The target is UPF0102 protein BKD30_06835, from Actinomycetes: MRPKDLLGRAGEDFAAQYVSGLGWQLLDRNWRCPAGELDLVALDPAGADGPVVVAVEVKTRRSLDFGHPWEAIDAAKLARLHALVRLWAREHATSGPFRVDALAVVGATAGGMRCEHLRAVA

The starting design is an 88-residue minibinder: MKLKIISQEVSKTKKFVIVELHFDNGRTIAGMIPLKYDEKRKKWPPPEQREEIKKEVIEFVKEVEKKYPEVNIDKKKFVEKIEKILKE

In silico complex, binder last:
Amino acid sequence: MRPKDLLGRAGEDFAAQYVSGLGWQLLDRNWRCPAGELDLVALDPAGADGPVVVAVEVKTRRSLDFGHPWEAIDAAKLARLHALVRLWAREHATSGPFRVDALAVVGATAGGMRCEHLRAVA
Amino acid sequence: MKLKIISQEVSKTKKFVIVELHFDNGRTIAGMIPLKYDEKRKKWPPPEQREEIKKEVIEFVKEVEKKYPEVNIDKKKFVEKIEKILKE
């Protein structure tokens, strides 16, 4: 079973709606190249130094019983995500600055879906 | 910790309330509540959903307090802010 299939499209659909709801512009979803893949690419328009192109790494969780912080993204993966968003930018005639965010999507309760968003993980 | 509440129309058929809790360490915990369209009134949301949203906000806050027990969240203040955003 591929990891992407385990994450589920519902979590990625939520993530896309969430960033759009923040007023970000969704630029791409599920982009792939020989070097890897990006879950979401979006433009955050409200940086102090102007717009920032953000690669958003999305993980889906099923339960609030996960007592985890965002310790799961190591330095090698962060460096790879930064390399991938720059490669994405070249292919799409887009320039920086760039940022990597992490988004954990937690399954619905009576209040709908929840997420934990960590900005600027790298 | 800072509270931010957003009412965002994403399309003609989709509108959301997003409740964000911004922590000093750069984390955000957020809930997103889809609004129903009231066909009779031509407005978001129908009155009965307003009570449902209040209950959902309370549950969201309880979930945050369970995960971060050191956080002291004023639930009445949350509900008042949501009501303000939902008024027409």
């Amino acid at each position: 079973m591929r990891p992407k299939d385990l994450l589920g499209r519902a979590g990625e659909d939520f993530a896309a709606q969430y960033v759009s709801g923040l007023g970000w512009q969704l630029l791409d979803r599920n982009w792939r190249c020989p070097a890897g893949e990006l879950d979401l690419v979006a433009l955050d328009p409200a940086g102090a130094d102007g717009p920032v192109v953000v690669a958003v790494e999305v993980k889906t969780r099923r339960s609030l019983d996960f007592g985890h912080p965002w310790e799961a993204i190591d330095a090698a993966k962060l460096a790879r995500l930064h390399a991938l968003v720059r490669l994405w930018a070249r292919e799409h005639a887009t320039s920086g600055p760039f940022r990597v965010d992490a988004l954990a999507v937690v399954g619905a309760t009576a209040g709908g879906m929840r997420c934990e968003h960590l900005r600027a993980v790298a | 910790m800072k509270l931010k509440i957003i009412s965002q129309e994403v399309s003609k058929t989709k509108k959301f309330v997003i409740v964000e809790l911004h922590f000093d360490n750069g984390r955000t915990i957020a809930g997103m509540i889809p609004l129903k369209y009231d066909e009779k009134r031509k407005k978001w949301p129908p009155p009965e959903q307003r009570e449902e949203i209040k209950k959902e906000v309370i549950e969201f806050v309880k979930e945050v307090e369970k995960k971060y027990p050191e956080v002291n969240i004023d639930k009445k203040k949350f509900v008042e802010k949501i009501e303000k955003i939902l008024k027409e």

The binder's third strand pairs with a target strand, with backbone hydrogen bonds from Thr28, Ala30 and Met32 to target His117, Cys115 and Met113. On one side, the binder's first two strands face a target helix carrying Gln17 and Gly21. On the other, its first helix lies over target Arg114. All structures and binding effects described here are computed, and none has been measured.

## Variant 1: K14I

Binder Lys14, on the second strand, grazes target Gln17. Replacing it with isoleucine gives a predicted loss, so lysine stays. The variant cannot be placed reliably on the target, which leaves the cause unclear.

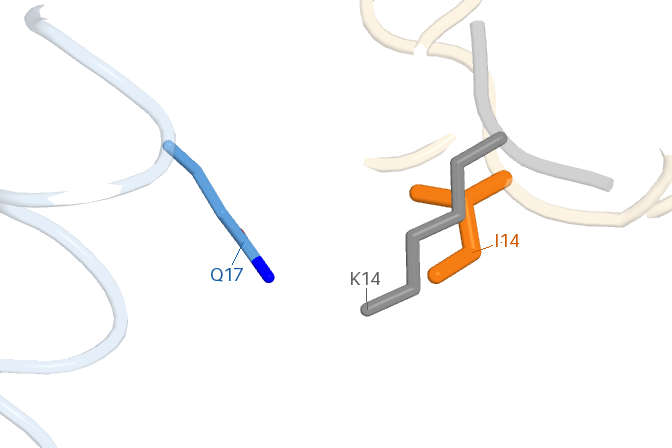
K14I near target Gln17, with the old side chain gray, the new one orange and the target blue. These views use one predicted model apiece and draw its polar contacts as dashes; some don't hold up in repeat predictions, and the text doesn't count them.

## Variant 2: G26D and Y68N

Binder Gly26, on the third strand, lightly touches target His117, Leu118 and Arg119, while binder Tyr68, in a loop, hydrogen-bonds to target Glu116. With both mutations, predicted affinity is higher, and this becomes the working design.

Asp26 rests against target Arg119 and makes a backbone hydrogen bond with it, while Asn68 bonds to the backbone of target Phe66. Binder Phe60 also reaches Phe66. Longer strand pairing and an acid near arginine plausibly help, but neither mutation can be credited alone.

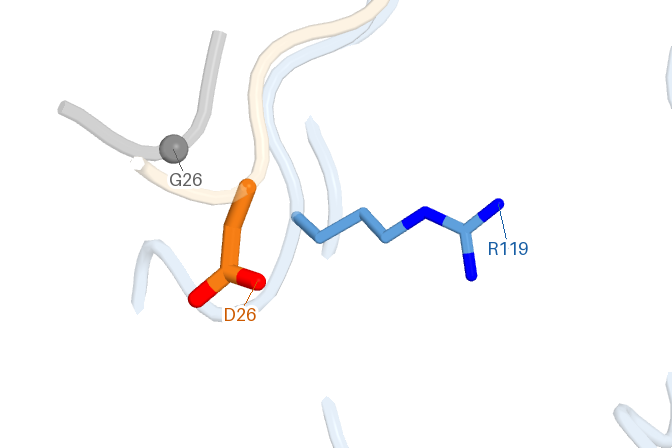
G26D beside target Arg119.

## Variant 3: I29W

Binder Ile29, on the third strand, lies against target Phe66 and Glu116. Tryptophan here is predicted to be harmful and is dropped. It keeps only the Glu116 contact, and binder Phe16 loses target Gln17, suggesting that the large ring disturbs the fit.

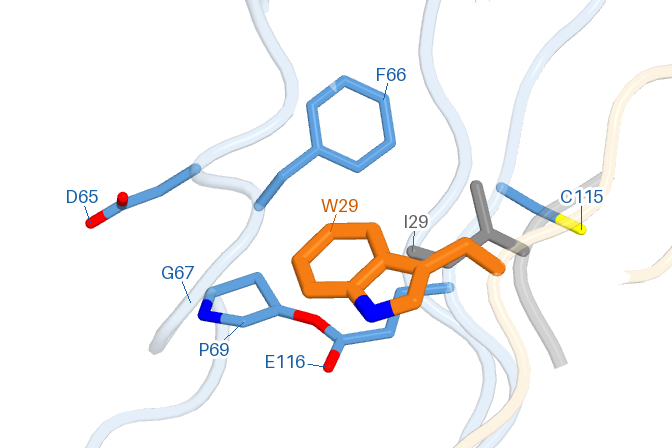
I29W among target Asp65, Phe66, Gly67, Pro69, Cys115 and Glu116.

## Variant 4: I6K

Binder Ile6, on the first strand, only just reaches target Gly21. Lysine brings a predicted gain and joins the working design. It hydrogen-bonds to the Gly21 backbone, probably because its long side chain can bring an amine to an exposed helix carbonyl.

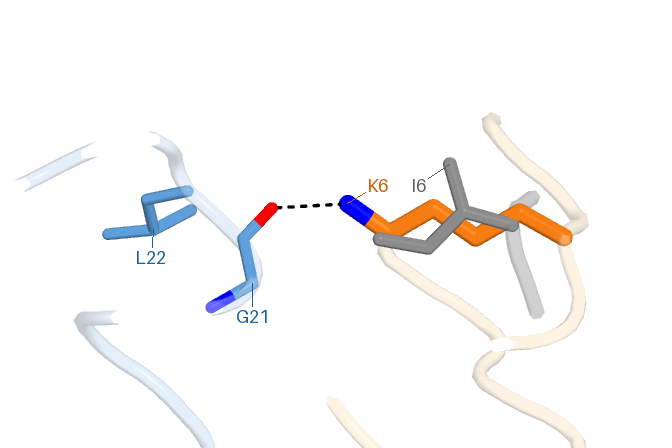
I6K beside target Gly21 and Leu22.

## Variant 5: P34S

Binder Pro34, on the third strand, sits against Gly111 in a target loop. Predicted affinity is lower with serine, so proline remains. Serine makes no lasting target contact, which suggests that the rigid, nonpolar ring suits this loop better.

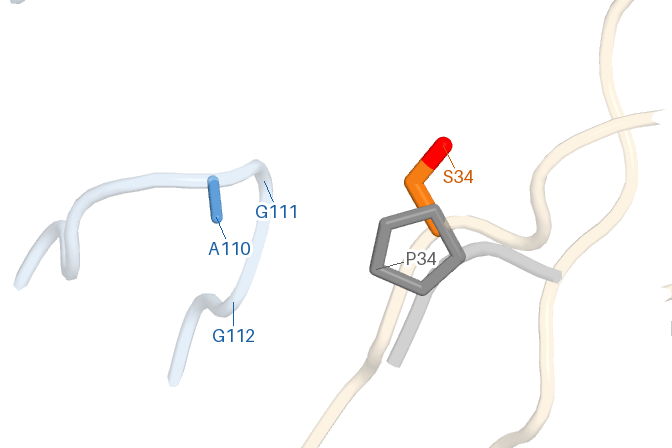
P34S near target Ala110, Gly111 and Gly112.

## Variant 6: F60V

Binder Phe60, on the first helix, contacts target Phe66 and Arg114. Shrinking it to valine is a predicted loss and is not kept. Valine touches Arg114 but misses Phe66, and binder Glu63 loses its salt bridge to Arg114. New contacts from binder Pro34 and Glu56 apparently cannot compensate.

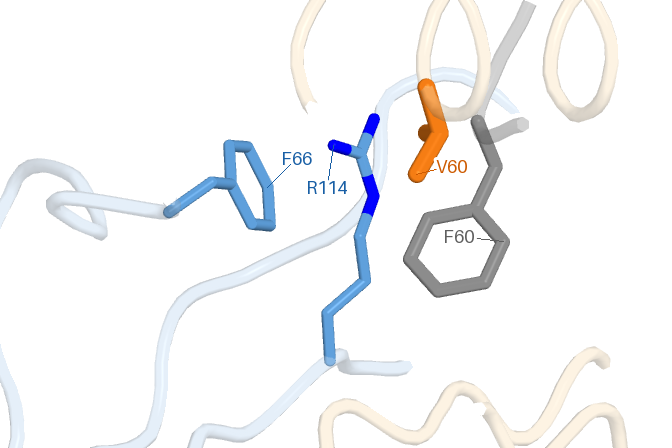
F60V with target Phe66 and Arg114.

## Variant 7: F16W

Binder Phe16, on the second strand, leans on target Gln17. Tryptophan leaves predicted affinity about the same and is not adopted. It keeps that contact, and binder Gln8 gains a hydrogen bond to the Gln17 backbone, but the larger ring seems to offer no net advantage.

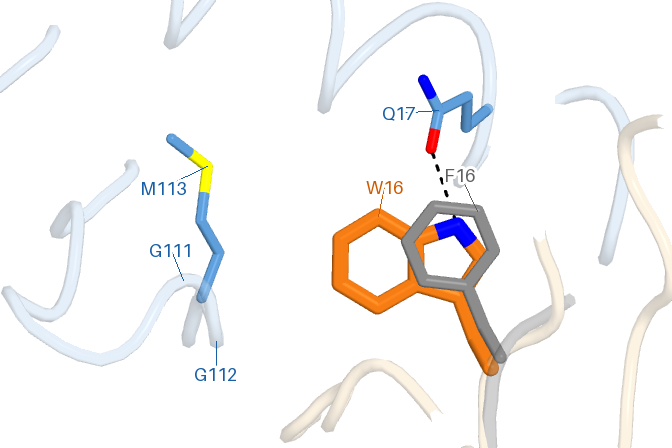
F16W near target Gln17, Gly111, Gly112 and Met113.

## Variant 8: Q8L

Binder Gln8, on the first strand, skims target Gln17, Ser20 and Gly21. Leucine is predicted to be harmful, so glutamine stays. Leu8 finds no stable partner, and binder Lys6 loses its bond to Gly21. Binder Asp26 and Pro34 also lose packing, suggesting that the whole binder shifts.

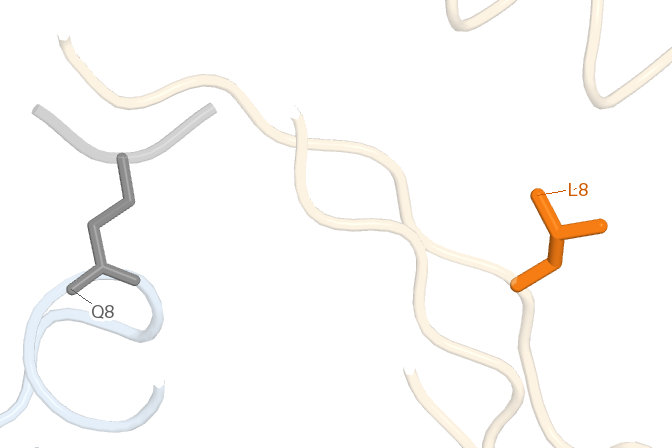
Q8L, with the earlier binder overlaid on the new pose and no target residue close enough to draw.

## Variant 9: G31N

Binder Gly31, within the paired third strand, has only faint contact with target Met113 and Arg114. Asparagine produces a large predicted gain and enters the working design.

Asn31 hydrogen-bonds to the Met113 backbone. Binder Ile33 now meets target Ala110, while binder Glu56 packs against target Ala108 and bonds to the backbone of target Thr109. The added polar side chain probably secures the strand and helps seat its neighbors against the target.

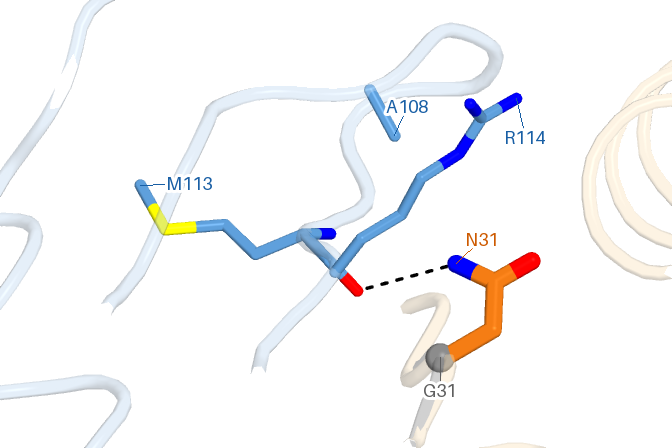
G31N with target Ala108, Met113 and Arg114.

## Variant 10: Q8F

Binder Gln8, still in light contact with target Gln17, Ser20 and Gly21, now becomes phenylalanine. Predicted affinity is far lower, and the mutation is discarded. Like leucine, it holds no steady contact and costs binder Lys6 its hydrogen bond; binder Ala30 also leaves target Tyr18. Both results suggest that hydrophobic side chains here unsettle the fit along the target helix.

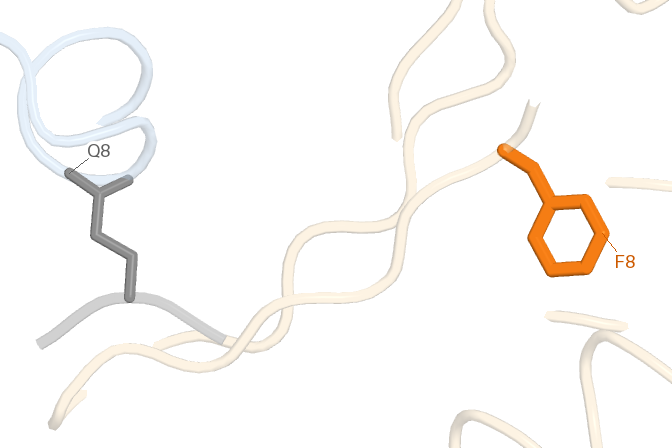
Q8F, with the earlier binder overlaid on the new pose and no target residue within drawing range.

## Variant 11: E52I

Binder Glu52, on the first helix, brushes target Ala110. Isoleucine is predicted to be harmless but no help, so glutamate stays. It packs more closely against Ala110, a contact perhaps too small to matter.

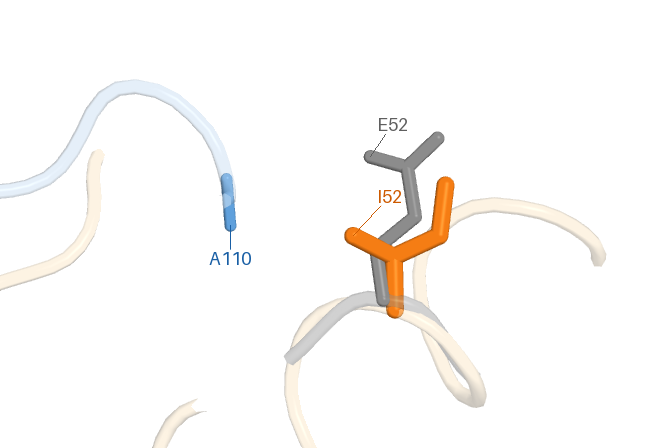
E52I beside target Ala110.

## Variant 12: E20W and R27Y

Binder Glu20, on the second strand, grazes target Leu22. Binder Arg27, on the third, lies against target Glu116 and Leu118 and forms a salt bridge with Glu116. Together the mutations give a predicted loss, and neither is kept.

Trp20 covers target Tyr18, Gly21 and Leu22, and Tyr27 hydrogen-bonds to Glu116 and the backbone of target Gly67. However, the salt bridge disappears, as do the hydrogen bonds from binder Lys6 and Asn31. These losses may outweigh the new contacts, though either mutation could be responsible.

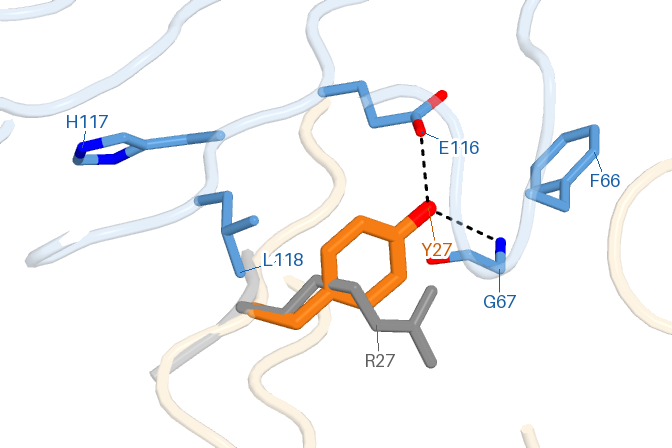
R27Y among target Phe66, Gly67, Glu116, His117 and Leu118.

## Variant 13: T28K and E56K

Binder Thr28 pairs through its backbone with target His117. Binder Glu56, on the first helix, touches target Ala108, hydrogen-bonds to Thr109 and forms a salt bridge with Arg114. Two lysines here are predicted to be very harmful and are set aside.

Lys28 keeps the backbone bond but puts positive charge near target Arg119. Lys56 trades the glutamate's contacts for target Ala110 and Gly111. Both charges probably suit the target's arginines poorly, although their separate effects are unknown.

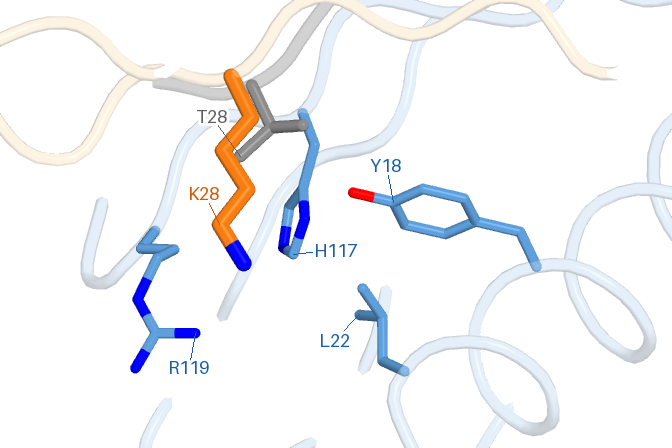
T28K with target Tyr18, Leu22, His117 and Arg119.

## Variant 14: I33F

Binder Ile33, on the third strand, rests on target Ala110. Phenylalanine causes a large predicted loss, so isoleucine remains. The ring contacts target Gly111 in place of binder Pro34, and binder Glu56 loses its packing against target Ala108 and its bond to the Thr109 backbone. The added bulk likely disrupts the fit around this loop.

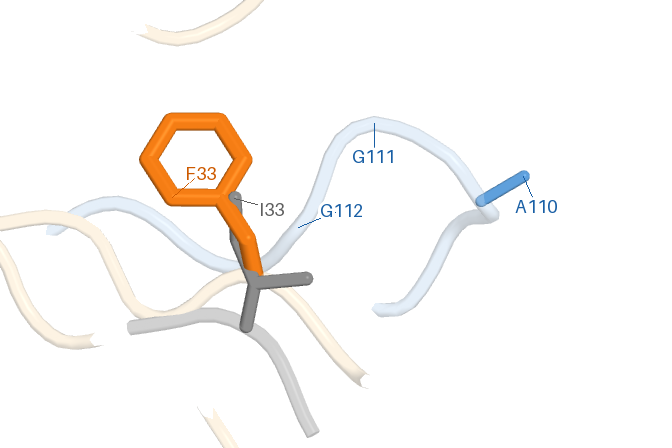
I33F near target Ala110, Gly111 and Gly112.

## Variant 15: F16L and N68H

Binder Phe16 contacts target Gln17, while binder Asn68 by now only skims target Phe66 and Gly67. Predicted affinity is essentially unchanged by the pair, and the working design stands. Leu16 keeps the Gln17 contact and His68 settles against Gly67, so both positions may be tolerant, unless opposing effects cancel.

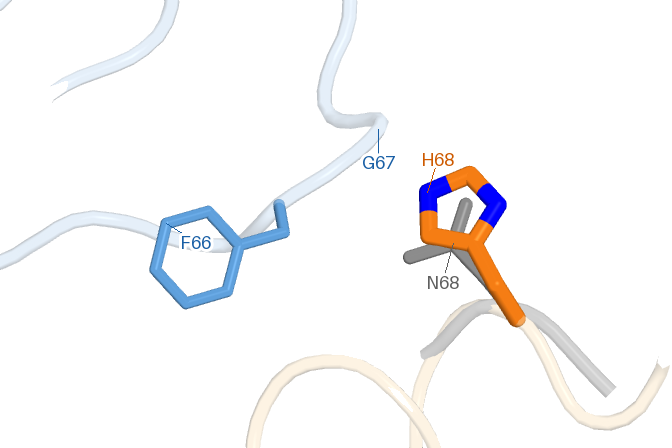
N68H beside target Phe66 and Gly67.

## Variant 16: E59L

Binder Glu59, on the first helix, scarcely reaches target Arg114. Leucine is predicted to be neutral and is not carried forward. Its contact is just as slight, suggesting that this particular charge contributes little.

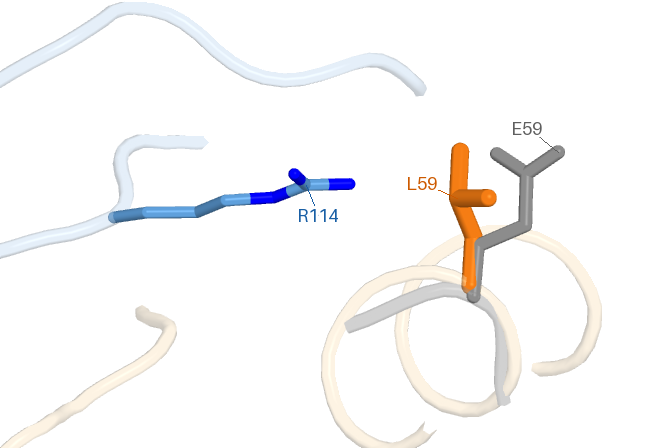
E59L near target Arg114.

## What the predictions favor

The best design comes from variant 9 and carries I6K, G26D, G31N and Y68N. Its interface is modeled with confidence, and its predicted affinity is far higher than the starting design's.

Its sequence is: MKLKIKSQEVSKTKKFVIVELHFDNDRTIANMIPLKYDEKRKKWPPPEQREEIKKEVIEFVKEVEKKNPEVNIDKKKFVEKIEKILKE

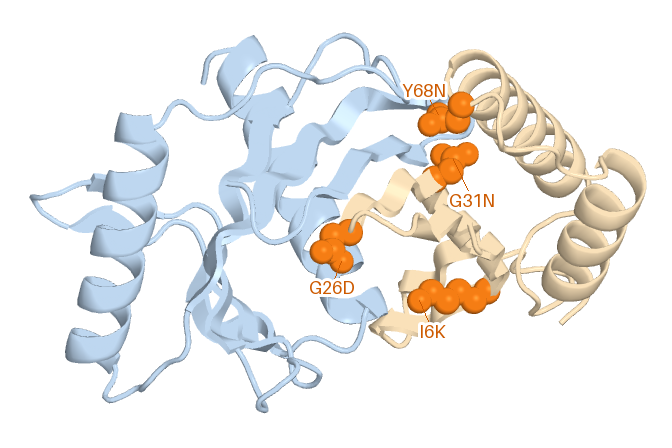
The final complex, with the target pale blue, the binder pale orange and the changed side chains as orange spheres.

The predictions favor a binder strand paired along target Met113 to Arg119, with asparagine at binder position 31 bonding to the target backbone. On that strand, isoleucine at 29 and 33 and proline at 34 supply close packing, while Met32 reaches the target helix. Lysine at binder position 6 adds a hydrogen bond to that helix, and phenylalanine at 60 spans target Phe66 and Arg114.

The favored design also complements the target's charges, with binder Asp26 near Arg119, binder Arg27 against Glu116, and binder Glu56 and Glu63 against Arg114, though none of these is tested alone. Binder positions 16, 52 and 59 appear more forgiving. The predictions argue against large aromatic rings at 29 or 33, hydrophobic replacements for Gln8, serine at 34, valine at 60, and the pair of lysines at 28 and 56.